Fitting a minibinder to a DUF6318 protein

The site on this DUF6318 domain-containing protein from Kribbella posed a mixed chemical problem. Its strands placed glycines and hydrophobic side chains among acidic and basic ones, and a neighbouring helix offered amides and a leucine. A partner had to cover the nonpolar patches while accommodating the polar groups around them.

Target sequence: MPQRPKTAAGVSLSAAESFVRYYVSLLNYASTTGDVAPMMSASAASCNQCKLYADYVAKVNAANGGLTGDYFERVDDVPDLFRGDGGRVGGYAAVTIGAYTSKDSPSAKPVTSTVRKYKREFTLLDQQGSWVMAAMRLTAQ

Starting binder, 81 residues: MKKYKKYSKEEKEELLKIFKEVLKEIAGINFDKISEEERKYLLKILDEIDSILATIFFYGDDSKEVQDLELIVYFLTQRLK

Backbone model:
Amino acid sequence: MPQRPKTAAGVSLSAAESFVRYYVSLLNYASTTGDVAPMMSASAASCNQCKLYADYVAKVNAANGGLTGDYFERVDDVPDLFRGDGGRVGGYAAVTIGAYTSKDSPSAKPVTSTVRKYKREFTLLDQQGSWVMAAMRLTAQ
Amino acid sequence: MKKYKKYSKEEKEELLKIFKEVLKEIAGINFDKISEEERKYLLKILDEIDSILATIFFYGDDSKEVQDLELIVYFLTQRLK
């Protein structure tokens, strides 16, 4: 299970980048194990996209045979961070997802995805002095 | 790089009104009877709406109205994929 790094402590912009890299590792952990508690603990209660991702990977993950191959989001870069209103920080991680196969149920026909680059877009929120994921999107390049 | 545009209150209110109308129209389409070109066009529209909603959220609007629209965009997108 990925551990929150000391560099993600606080609510500076450098902490925001470290948090984003950490959060992506929690998405990958959930995709591997189906254990969504770590990612949900790092998410705001209002993050609907976080809940939807977690609901999917709880049912479809590597441990239960739902994902095979190179399904990790690999962070290539976090190029820019911007402050929004209400203590928010936004931006994107440039990520690569490799070639992988998914099965939405044990009887479903496998769907194969090729390697592709994405932007993992995010909004972070300062929750009691720590960053949490408040919104996210994944958009193909 | 996509930049974050901060919308005025009036611009935001008009965009949200338009998105409700557009999403209602898309939700009424029989997705089993559209062409591949129409499917791609609808997916592009949904992605543009989602991007603008994300920007609205980034600038502080986490209202139920915004979040409900985000969910509608998500589920329509999944039906079209």

All structures and outcomes here were computed, with each mutation's effect inferred from a prediction rather than measured.

In the starting design, the binder's N-terminal loop lay by target Phe82 and Asp85. Its second helix rested Phe57 and Phe58 on the strands and paired Asp47 and Asp50 with target Arg137, while its third helix met target Asn48 and Leu52. Each step tested a mutation against the current lead, the best design up to that point.

Following F58Y, predicted binding was sharply reduced. Binder Phe58 had rested against target Phe82, Arg83, Gly84, Val89 and Gly90, but with tyrosine the binder could not be placed reliably. Glycines let a ring approach the backbone closely, so there may have been little room for an added hydroxyl.

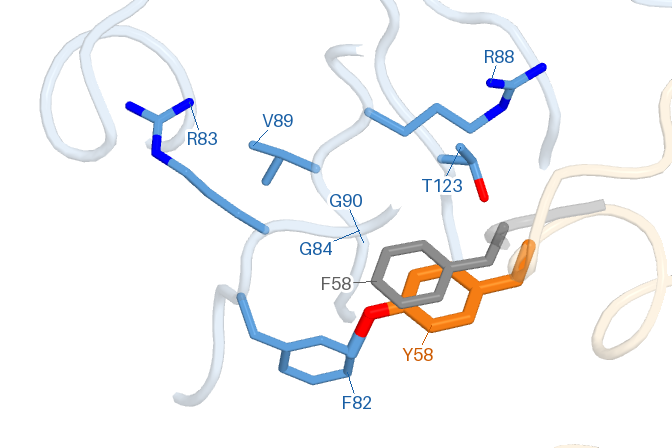
F58Y near target Phe82, Gly84 and Gly90, with the old side chain gray, the new one orange and target residues blue. Here and below, any dashes link polar atoms that lie close in one sampled model; the text goes by what most predictions agree on, which may be fewer bonds.

In this model, Y74F appeared to leave the binder much worse at binding the target. Both rings, at this position in the third helix, lay against target Leu52. The contacts therefore did not explain why removing the hydroxyl cost so much.

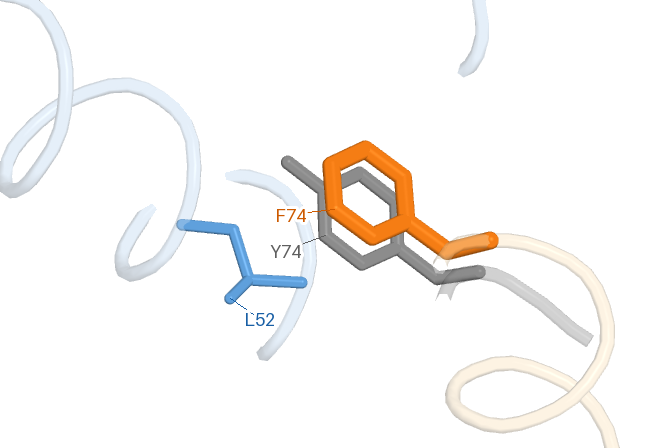
Y74F beside target Leu52.

For the E70T variant, predicted binding deteriorated greatly. Binder Glu70, in the third helix, had only grazed target Gln49. Threonine made no lasting contact, and the hydrogen bond from binder Gln67 to target Asn48 disappeared. Threonine's branched side chain suits helices poorly and may have disturbed the local geometry.

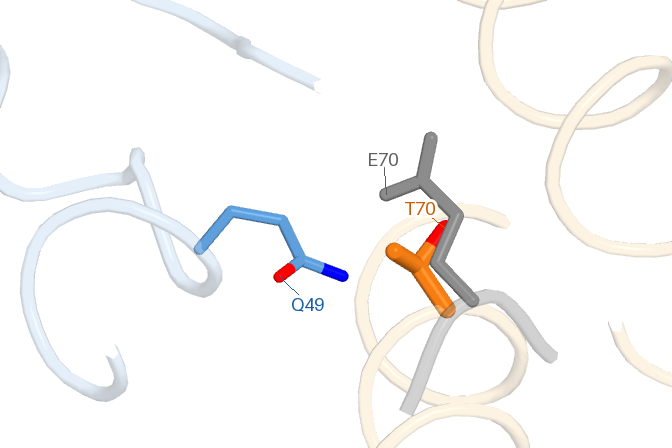
E70T beside target Gln49.

The F58P change severely hurt predicted binding. No reliable pose remained. Proline removed the ring that had covered the target's strands and, lacking a backbone NH, may also have distorted the second helix.

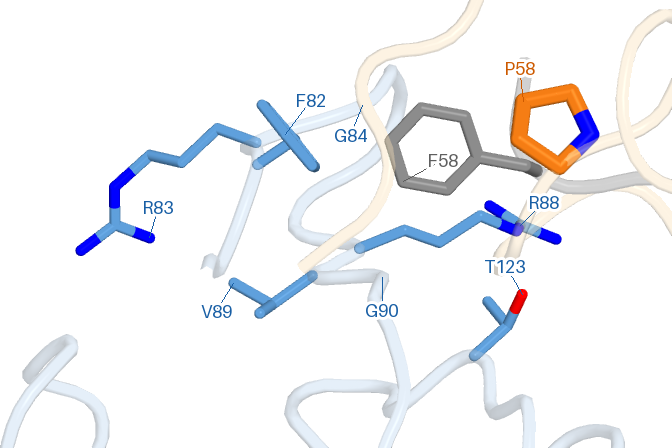
F58P laid onto the earlier design's pose, near target Phe82, Gly84 and Gly90.

The A54M variant gained predicted affinity and became the current lead. Binder Ala54, in the second helix, had scarcely reached target Arg137, whereas methionine nestled against Glu121, Phe122, Ala135, Met136 and Arg137. Its long, flexible side chain presumably filled space that alanine had left empty. The bond from binder Gln67 to target Asn48 vanished here too, suggesting that its loss alone had not accounted for E70T.

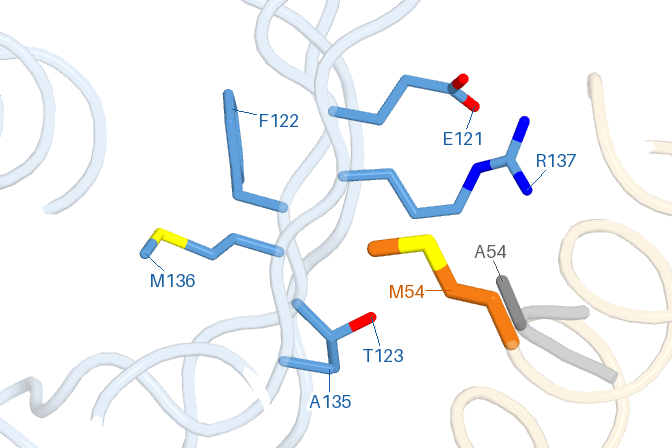
A54M among target Glu121, Phe122, Ala135, Met136 and Arg137.

Following E70N, predicted binding was essentially unaltered, and Glu70 was kept. Asparagine lay against target Asn48 and hydrogen-bonded to it, where glutamate had only brushed Asn48 and Gln49. Other contacts came and went, with binder Asp50 gaining a hydrogen bond to target Gln49 and binder Lys6 losing its salt bridge to target Asp85. The gains and losses may have cancelled.

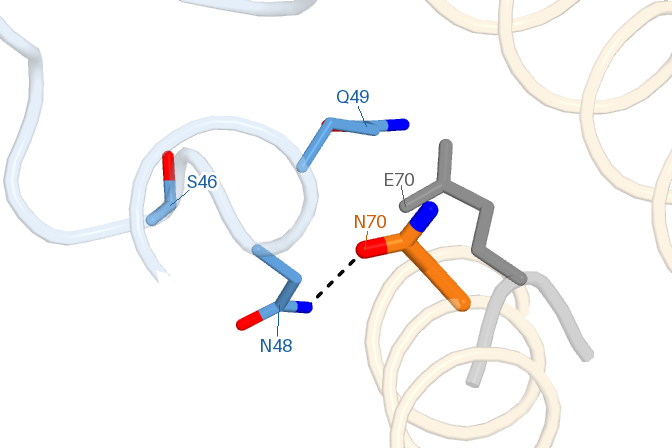
E70N near target Ser46, Asn48 and Gln49.

In this model, F58W appeared to leave the binder far poorer at binding. In the current lead, Phe58 both covered the strands and formed a backbone hydrogen bond with target Asp85; with tryptophan, no dependable pose emerged. Together with tyrosine and proline, this suggested a site closely matched to a plain phenyl ring.

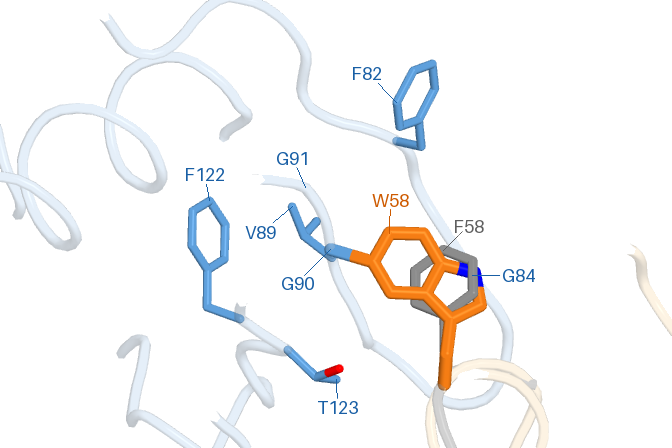
F58W near target Phe82, Gly84, Gly90 and Phe122.

For the K6M variant, predicted binding weakened. Lys6, in the binder's N-terminal loop, had formed a salt bridge with target Asp85. Methionine, similar in length but uncharged, found no stable contact, and binder Tyr59 also left target Gly84. The missing positive charge was the likely cause.

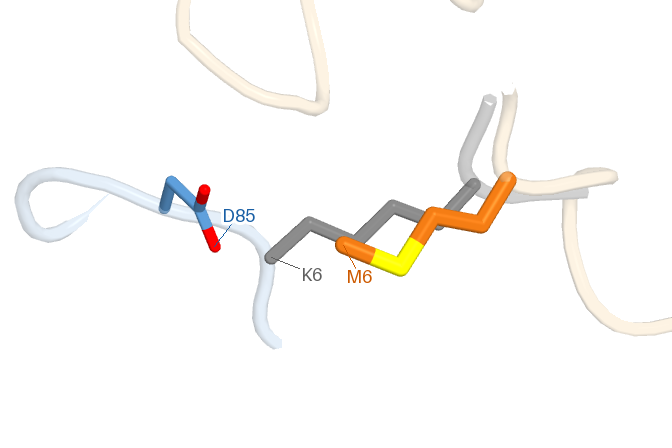
K6M beside target Asp85.

The L71H change hurt predicted binding. Binder Leu71, in the third helix, had rested on target Asn48, which histidine hardly reached. Binder Glu70 gained a hydrogen bond to target Gln49, but Met54 lost contact with target Met136 and Tyr59 with target Gly84. The flat, polar ring apparently fitted less well than leucine.

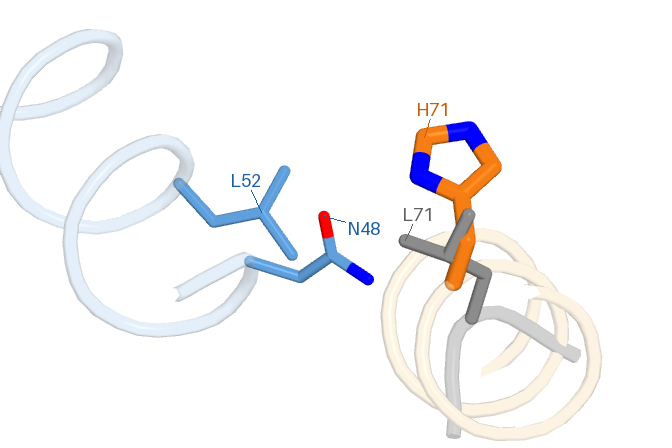
L71H near target Asn48 and Leu52.

The K6R variant gained predicted affinity and became the current lead, with Met54 retained. Arginine formed a salt bridge with target Asp85, just as lysine had. Its guanidinium group can engage both oxygens of a carboxylate, a possible advantage, although the contacts themselves showed no difference.

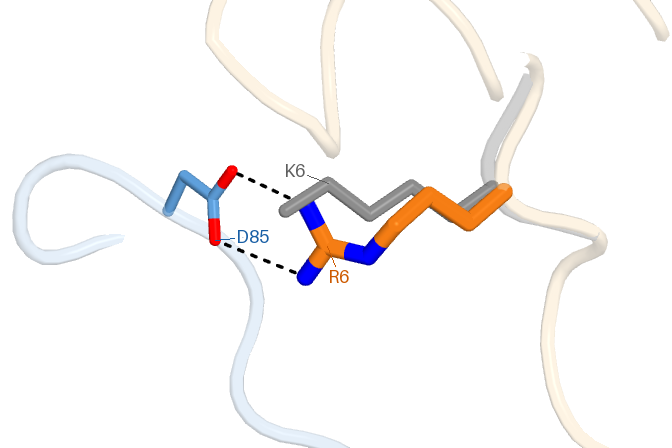
K6R beside target Asp85.

Following Y59M, predicted binding fell steeply. Binder Tyr59, in the second helix, had lain on target Gly84. Methionine made only glancing contact with Asp85, and binder Phe57 no longer leaned on target Arg88. A flat ring probably covered the exposed backbone at the glycine better than a flexible chain could.

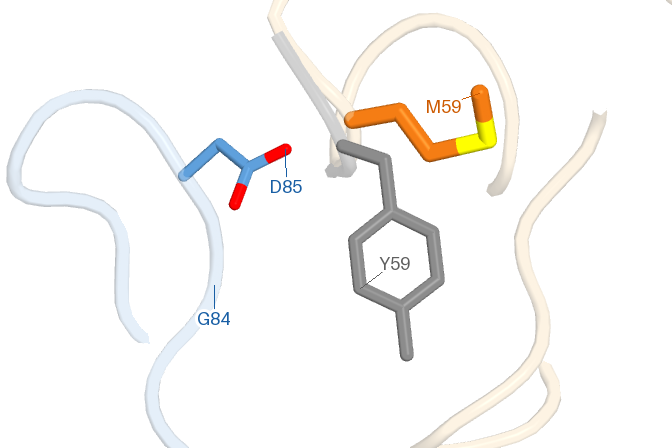
Y59M near target Gly84 and Asp85.

In this model, F75H appeared to leave the binder no better or worse at binding, and Phe75 stayed. This third-helix ring had touched target Leu52, whereas histidine held no consistent contact. That piece of packing seemed to contribute little.

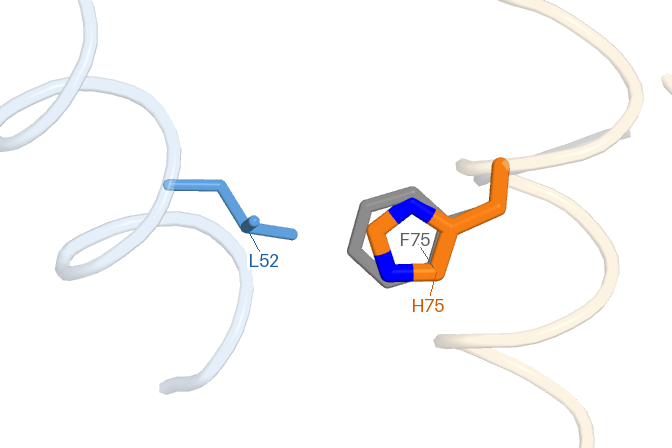
F75H beside target Leu52.

For the E38K variant, predicted binding persisted about unchanged, and the mutation was not kept. Neither side chain at this second-helix position engaged the target, which probably explained why reversing the charge mattered so little.

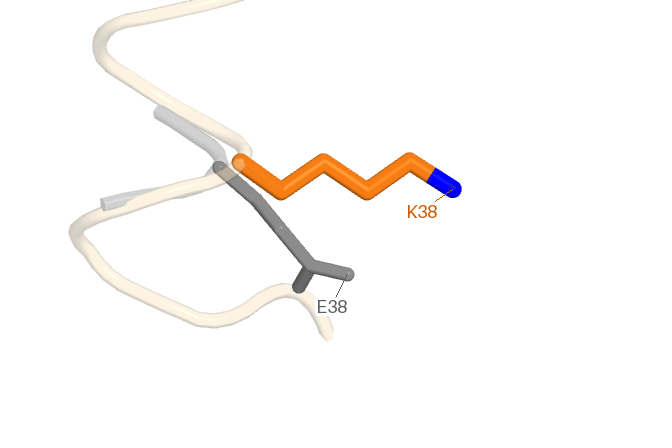
E38K, with no target residue close enough to be drawn.

The R6F change hurt predicted binding badly. Phenylalanine gave up the salt bridge to target Asp85 and made no lasting contact of its own. Packing shifted elsewhere too: binder Tyr4 left target Gly90, and binder Phe57 traded target Ala135 for Leu125. As with methionine, a nonpolar side chain seemed a poor substitute for a cation here.

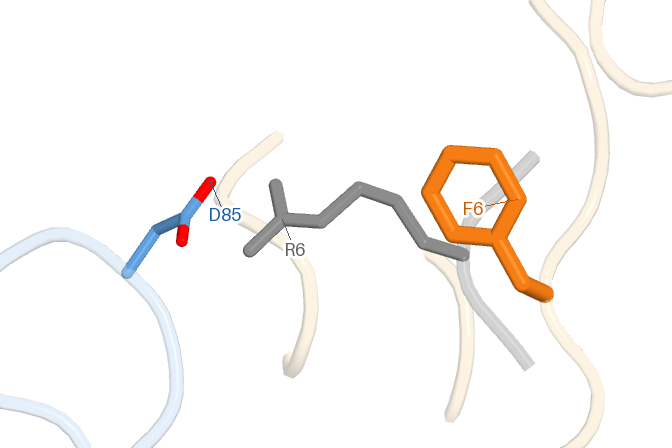
R6F beside target Asp85.

The Y4R variant gained predicted affinity and became the current lead, keeping Met54 and Arg6. Tyr4, in the N-terminal loop, had initially rested on target Phe82 and Gly90 and hydrogen-bonded to the Gly91 backbone. Arginine instead formed a salt bridge with target Glu121. Binder Met1 also settled against target Tyr92, and binder Lys3 gained a hydrogen bond to the backbone of target Arg83. The benefit may have come from both the new charge pair and a better seated loop.

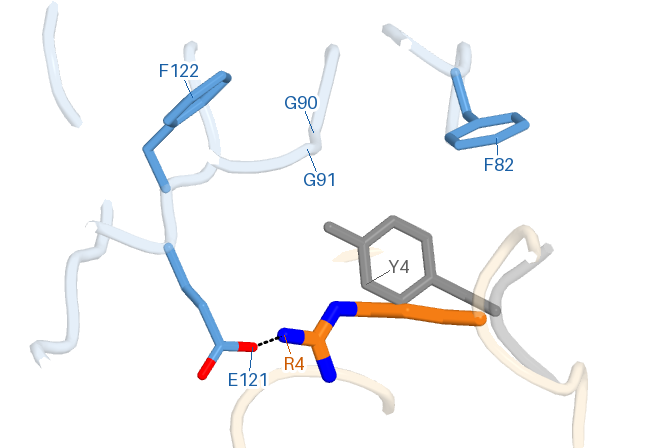
Y4R near target Phe82, Gly90, Gly91 and Glu121.

Following K3R, predicted binding was about the same, so Lys3 remained. Both side chains at this loop position lay along target Phe82, and both residues hydrogen-bonded to the Arg83 backbone. With no salt bridge involved, arginine apparently had little to add.

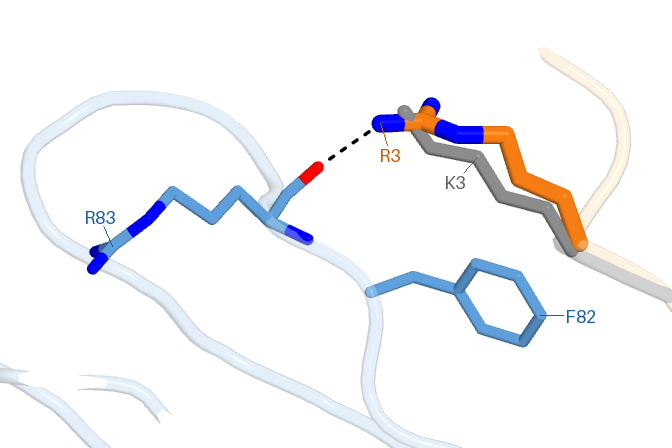
K3R beside target Phe82 and Arg83.

The best design overall carried Y4R+K6R+A54M. It was predicted to bind far better than the starting design, and its interface was modelled with confidence.

Final sequence: MKKRKRYSKEEKEELLKIFKEVLKEIAGINFDKISEEERKYLLKILDEIDSILMTIFFYGDDSKEVQDLELIVYFLTQRLK

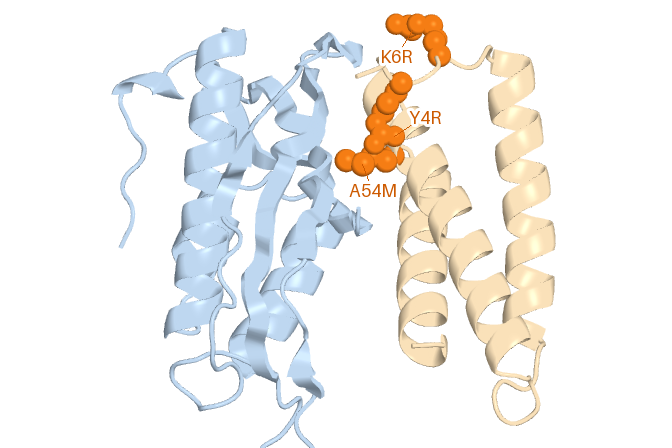
The whole final complex, with the target pale blue, the binder pale orange and the side chains that differ from the start as orange spheres.

For this target, the predictions favored a closely fitted hydrophobic center bordered by complementary charges. The center called for phenylalanine at binder position 58 over target Gly84 and Gly90, tyrosine at 59, and a long nonpolar side chain, methionine, at 54 beside target Phe122 and Met136. At the border, arginines at binder positions 4 and 6 were preferred opposite target Glu121 and Asp85. Binder Phe57 also packed on the strands, Asp47 and Asp50 paired with target Arg137, and Asp62 with target Arg88, though these were never varied.

Against the target's helix, the predictions favored keeping binder Leu71 and Tyr74, while positions 3, 38 and 75 each tolerated the substitution tried. They argued against enlarging Phe58 or exchanging it for proline, placing a nonpolar residue at 6, and introducing methionine at 59, threonine at 70, histidine at 71 or phenylalanine at 74.